Student: The target is a thioredoxin domain-containing protein from Hymenolepididae, possibly just one domain of it, and the binder is a nanobody, numbered sequentially.

Target: MSVMLLRKVISLASRVPASAPQNAISFSVANFAKRTGIVHVQNYKEFKEICIDNEAPVIADFFASWCKPCAELSRRFDFLMEKYEDKVCLAKVDIDKVDEIISEYEILATPTVIAIKNGKEVSRFTGLKESEVIEKFIKEHTN

Starting nanobody: DVQLVESGGGLVQPGGSLRLSCAASESISSFIAMAWYRQGPGEQRELVAVIYRGGSTKYADSVKGRFTISRDNAKNMVYLLMSNLRPEDTAVYYCNRGADYPWGQGTQVTVSS

What is the site like?

Tutor: It combines the target's hydrophobic W66, I95, I102, I107, L108 and A109 with acidic D96, D99 and E106 and polar S103. All structures and outcomes here are computed rather than measured. Each trial is compared with the parent, the best design so far.

Student: Suppose the nanobody's CDR1 gets S to I at position 30. What happens to binding?

Tutor: Predicted binding stays about level. Neither side chain makes steady contact with the target, so the parent stays.

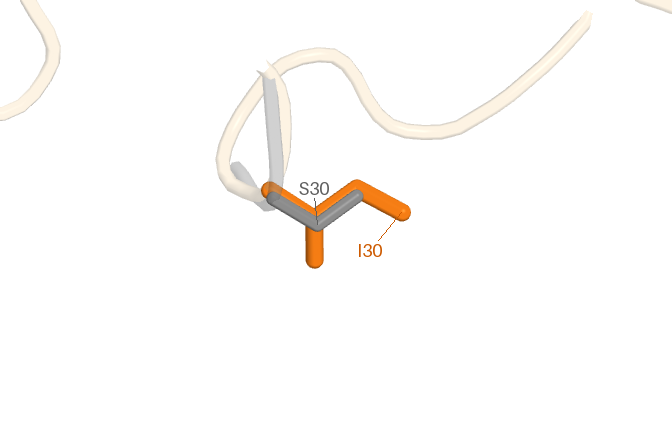
S to I at position 30, with the old side chain gray, the new one orange, and no target residue, otherwise blue, near enough to draw. The close-ups each come from a single predicted structure, whose polar contacts are dashed; only those that persist from model to model count as bonds in the text.

Student: Up, down or flat after Y to E at position 52, in CDR2?

Tutor: Sharply down, as predicted. The tyrosine rests against the target's I102, S103 and E106, whereas the mutant has no reliable pose. A negative charge beside E106 and D99 is probably unwelcome.

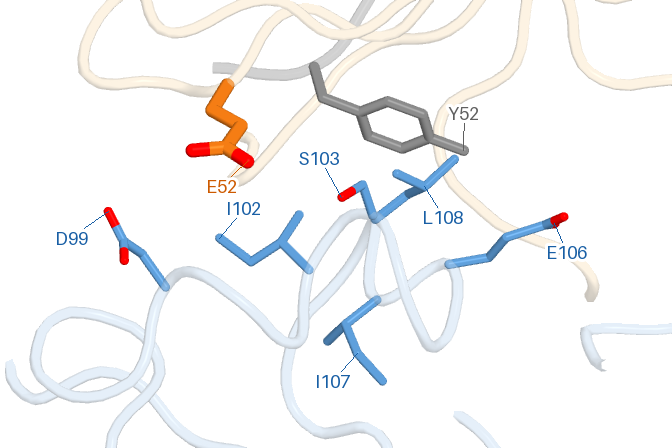
Y to E at position 52, near target D99, I102, S103 and E106.

Student: What's the effect of V to L at position 50?

Tutor: Strongly negative in the prediction. This CDR2 valine touches the target's L108, and with leucine the complex cannot be placed confidently. Both are hydrophobic, so length or shape is the likely problem.

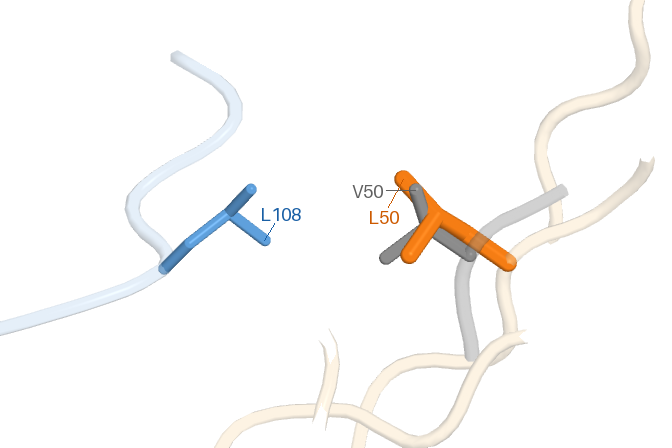
V to L at position 50, beside target L108.

Student: What happens with Y to T at position 52?

Tutor: Predicted binding hardly moves. Threonine keeps the target's I102 and S103, loses E106 and hydrogen-bonds to D99. Elsewhere, the binder's G54 backbone also bonds to D99, while R53 loses that salt bridge and V50 leaves the target's L108. These and other shifts seem to cancel, and tyrosine stays.

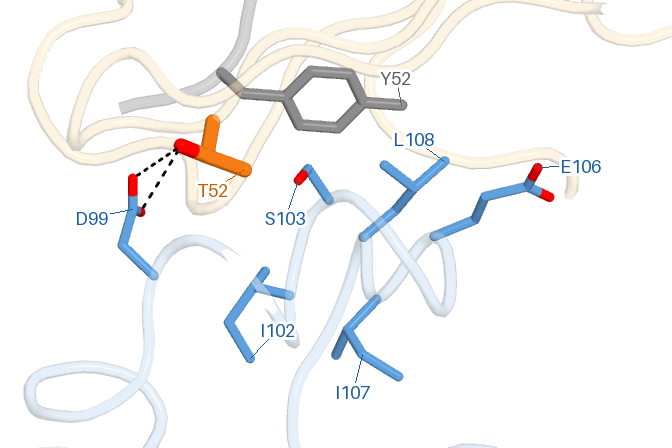
Y to T at position 52, near target D99, I102, S103 and E106.

Student: Which way does A to F at position 33 go?

Tutor: Down, the prediction says. This CDR1 alanine sits against the target's L108, and phenylalanine leaves the pose uncertain. There is probably no room for a ring.

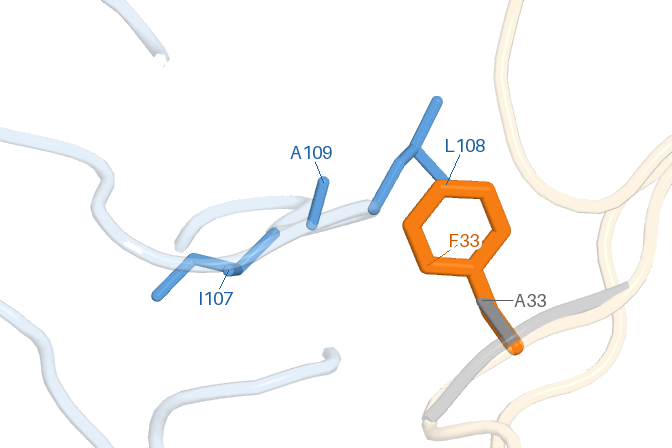
A to F at position 33, laid onto the parent's pose near target I107, L108 and A109.

Student: And the effect of K to E at position 58, in CDR2?

Tutor: Strongly negative for predicted binding, with no dependable pose. The lysine forms a salt bridge with the target's E106, so reversing its charge likely turns attraction into repulsion.

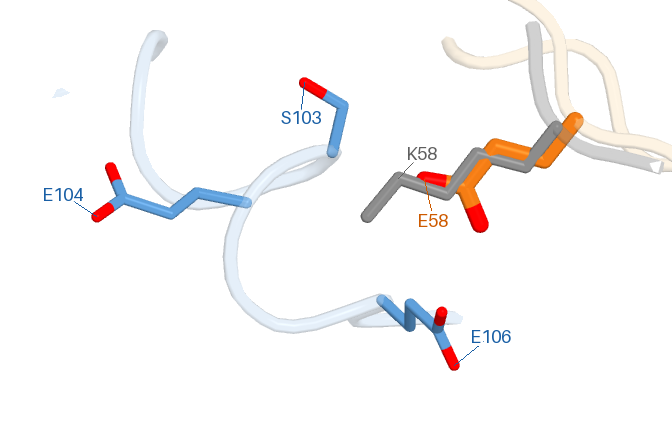
K to E at position 58, near target S103, E104 and E106.

Student: What happens with Y to W at position 52 plus S to D at position 56?

Tutor: Predicted binding increases, and this becomes the parent. Tryptophan keeps tyrosine's contacts, reaches the target's L108 and hydrogen-bonds to the I107 backbone, presumably through its ring NH. Where serine only grazed the target's S103, aspartate lies against it and forms a hydrogen bond. Either mutation, or both, could be responsible.

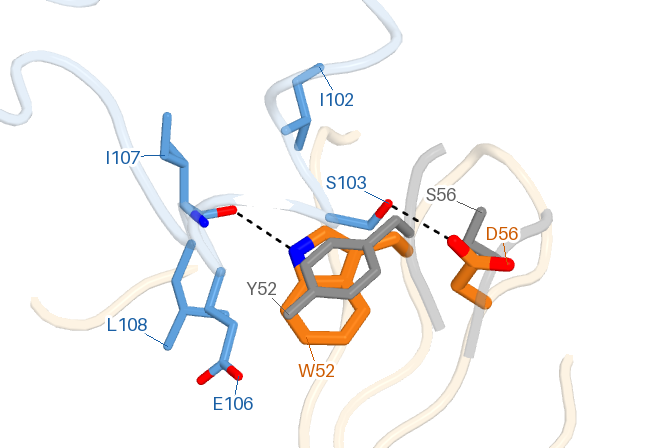
Y to W at position 52 and S to D at position 56, near target S103, I107 and L108.

Student: Up, down or flat for I to P at position 32, in CDR1?

Tutor: Up in the prediction, so proline is carried forward. It keeps the target's W66, I95, I102 and A109 but gives up I107 and L108, while the binder's S30 now meets W66. The rigid ring may hold the loop in a better-fitting shape.

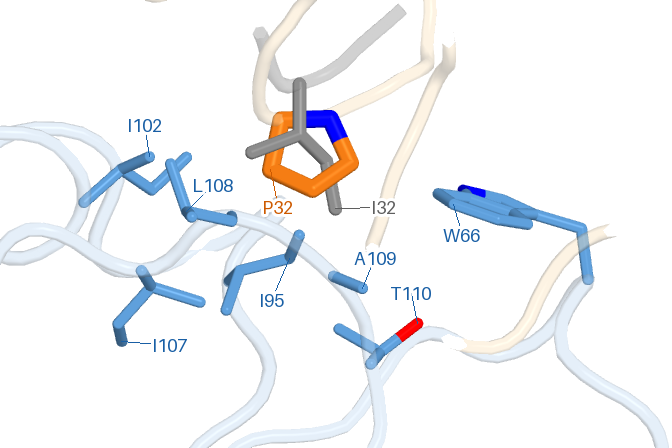
I to P at position 32, among target W66, I95, I102 and A109.

Student: What's the effect of R to F at position 53 with D to S at position 56?

Tutor: Strongly negative, as modelled, and the pose becomes doubtful. The arginine makes salt bridges with the target's D96 and D99, hydrogen-bonds to the I95 backbone and touches I102. Phenylalanine cannot supply those polar bonds, and serine may forfeit the one to S103. Earlier designs tolerate S56, so I suspect the arginine's loss, but this trial cannot separate them.

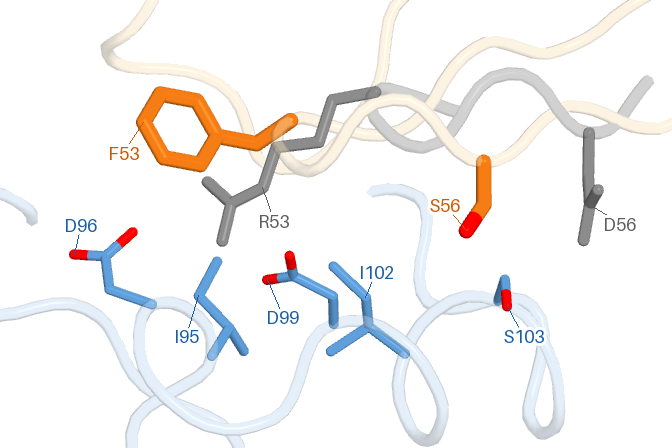
R to F at position 53 and D to S at position 56, near target D96, D99 and S103.

Student: What happens with S to I at position 30 on this parent?

Tutor: Predicted binding increases, and isoleucine is kept. Both residues touch the target's W66, but isoleucine offers its ring more hydrophobic surface. The same mutation is neutral in the starting design, probably because position 30 lacks that contact until P32 arrives.

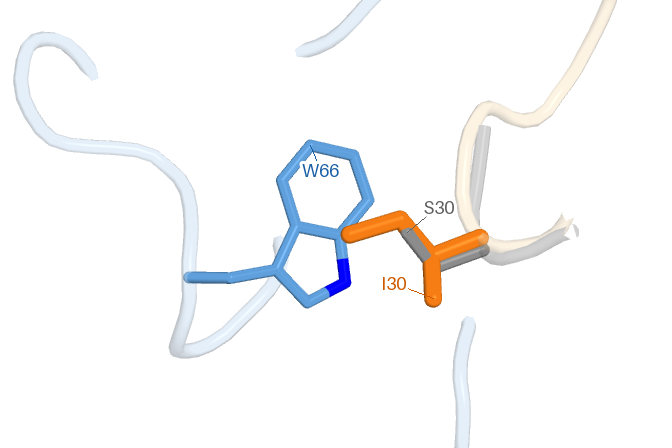
S to I at position 30, beside target W66.

Student: Which way for P to L at position 32?

Tutor: Far down, by prediction. Leucine keeps proline's partners and adds the target's L108, but the binder's I30 and F31 lose W66, and its R53 loses I102. A local gain apparently comes at the neighbors' expense.

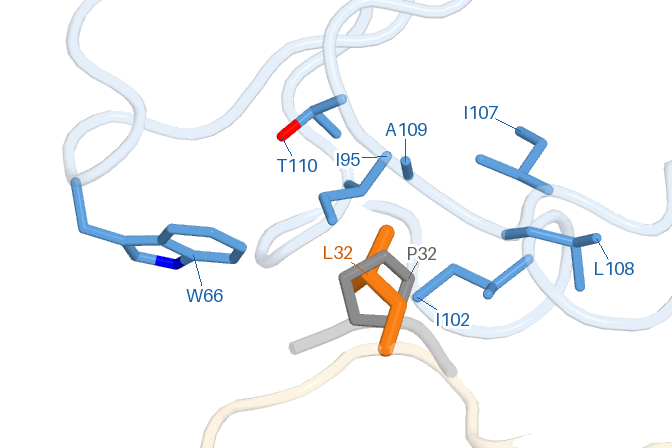
P to L at position 32, among target W66, I95, I102 and L108.

Student: And the effect of P to A at position 32?

Tutor: Negative for expected binding. Alanine touches only the target's I107, losing W66, I95, I102 and A109. It seems too small to fill the space, so proline stays.

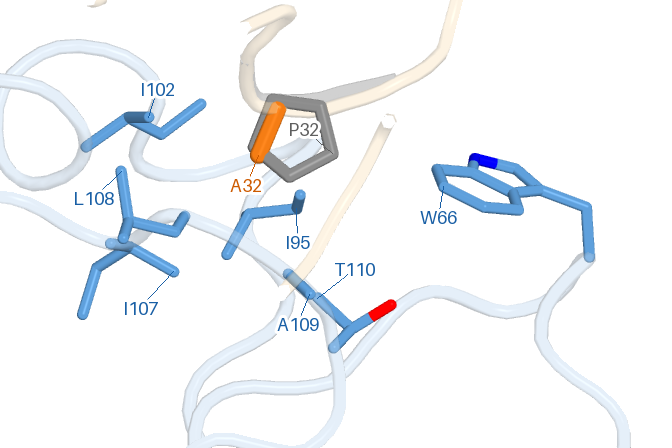
P to A at position 32, near target W66, I95, I102 and I107.

Student: What happens with I to M at position 30?

Tutor: Predicted binding stays put. Methionine also lies against the target's W66, suggesting that either hydrophobic side chain serves. The parent keeps isoleucine.

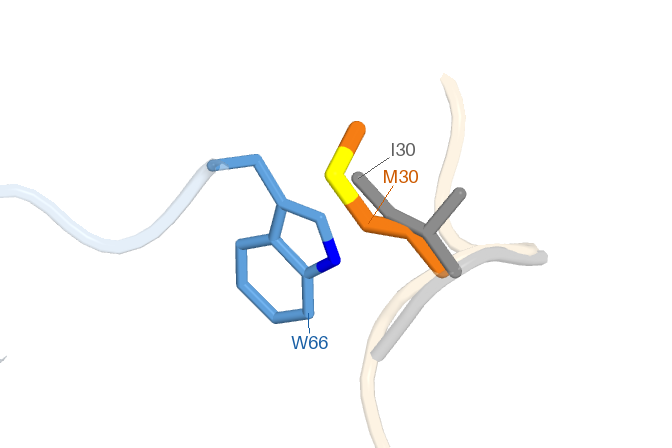
I to M at position 30, beside target W66.

Student: Up, down or flat after A to G at position 33?

Tutor: Up, as computed, giving a new parent. Glycine only brushes the target's L108, which alanine rests on. The binder's P32 trades A109 for I107 and its W52 loses L108, while D100 in CDR3 gains A109 and a hydrogen bond to T126. Removing the methyl may let the loops resettle, consistent with phenylalanine's poor showing here.

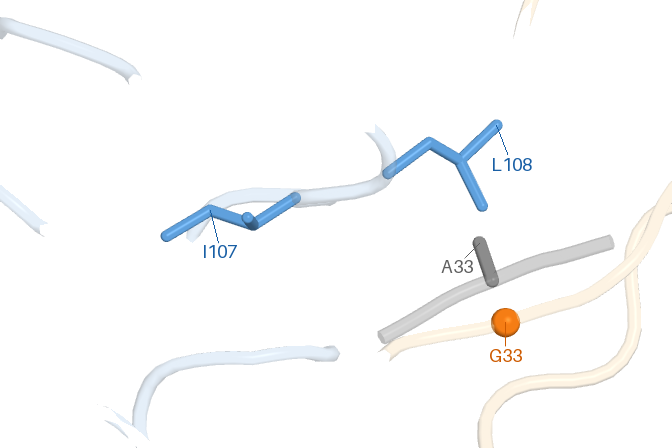
A to G at position 33, near target I107 and L108.

Student: What's the effect of P to N at position 32?

Tutor: Strongly negative in the prediction, with no trustworthy pose. Proline now nestles among the target's W66, I95, I102, I107 and L108. Asparagine's polar amide probably suits that greasy patch poorly, and the ring's rigidity is gone.

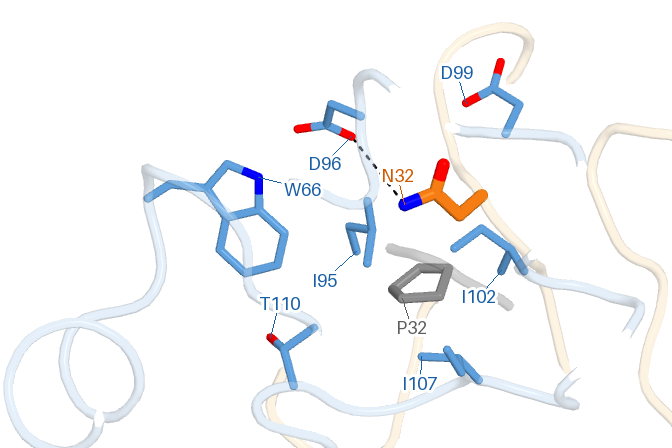
P to N at position 32, near target W66, I95, I102 and I107.

Student: What happens with R to M at position 53 plus D to W at position 100?

Tutor: Predicted binding falls steeply, and the pose is unreliable. Methionine cannot replace arginine's salt bridges to the target's D96 and D99, while bulky tryptophan replaces an aspartate that touches A109 and bonds to T126. Either could do the damage.

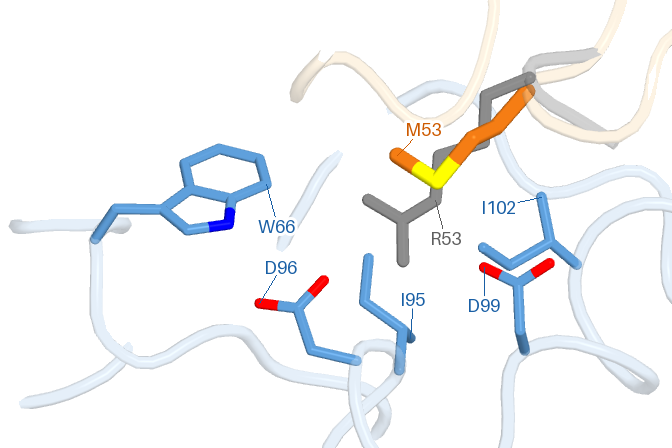
R to M at position 53, laid onto the parent's pose near target I95, D96 and D99.

Student: Which design is best overall?

Tutor: The one carrying I30, P32, G33, W52 and D56. It has a confidently modelled interface and is predicted to bind far better than the start.

Final nanobody: DVQLVESGGGLVQPGGSLRLSCAASESISIFPGMAWYRQGPGEQRELVAVIWRGGDTKYADSVKGRFTISRDNAKNMVYLLMSNLRPEDTAVYYCNRGADYPWGQGTQVTVSS

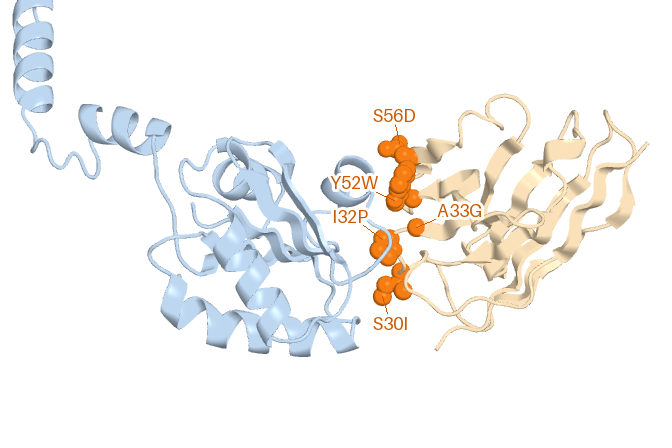
The final complex, with the target pale blue, the binder pale orange and side chains that differ from the start as orange spheres.

Student: So what does this target want from a binder?

Tutor: In CDR1, the predictions favor proline at 32 on the hydrophobic patch, glycine at 33, and isoleucine or methionine at 30, joining F31 against the target's W66.

In CDR2, they favor valine at 50 against the target's L108, and positive R53 and K58 facing its D96, D99 and E106, though R53 is never changed alone. W52 and D56 are favored as a pair, bonding to the target's I107 backbone and S103. In CDR3, D100 bonds to the target's T126 and Y101 to its T110 backbone, but neither is tested singly.

The predictions argue against acids at 52 or 58, extra bulk at 33 or 50, and replacing P32 with leucine, alanine or asparagine.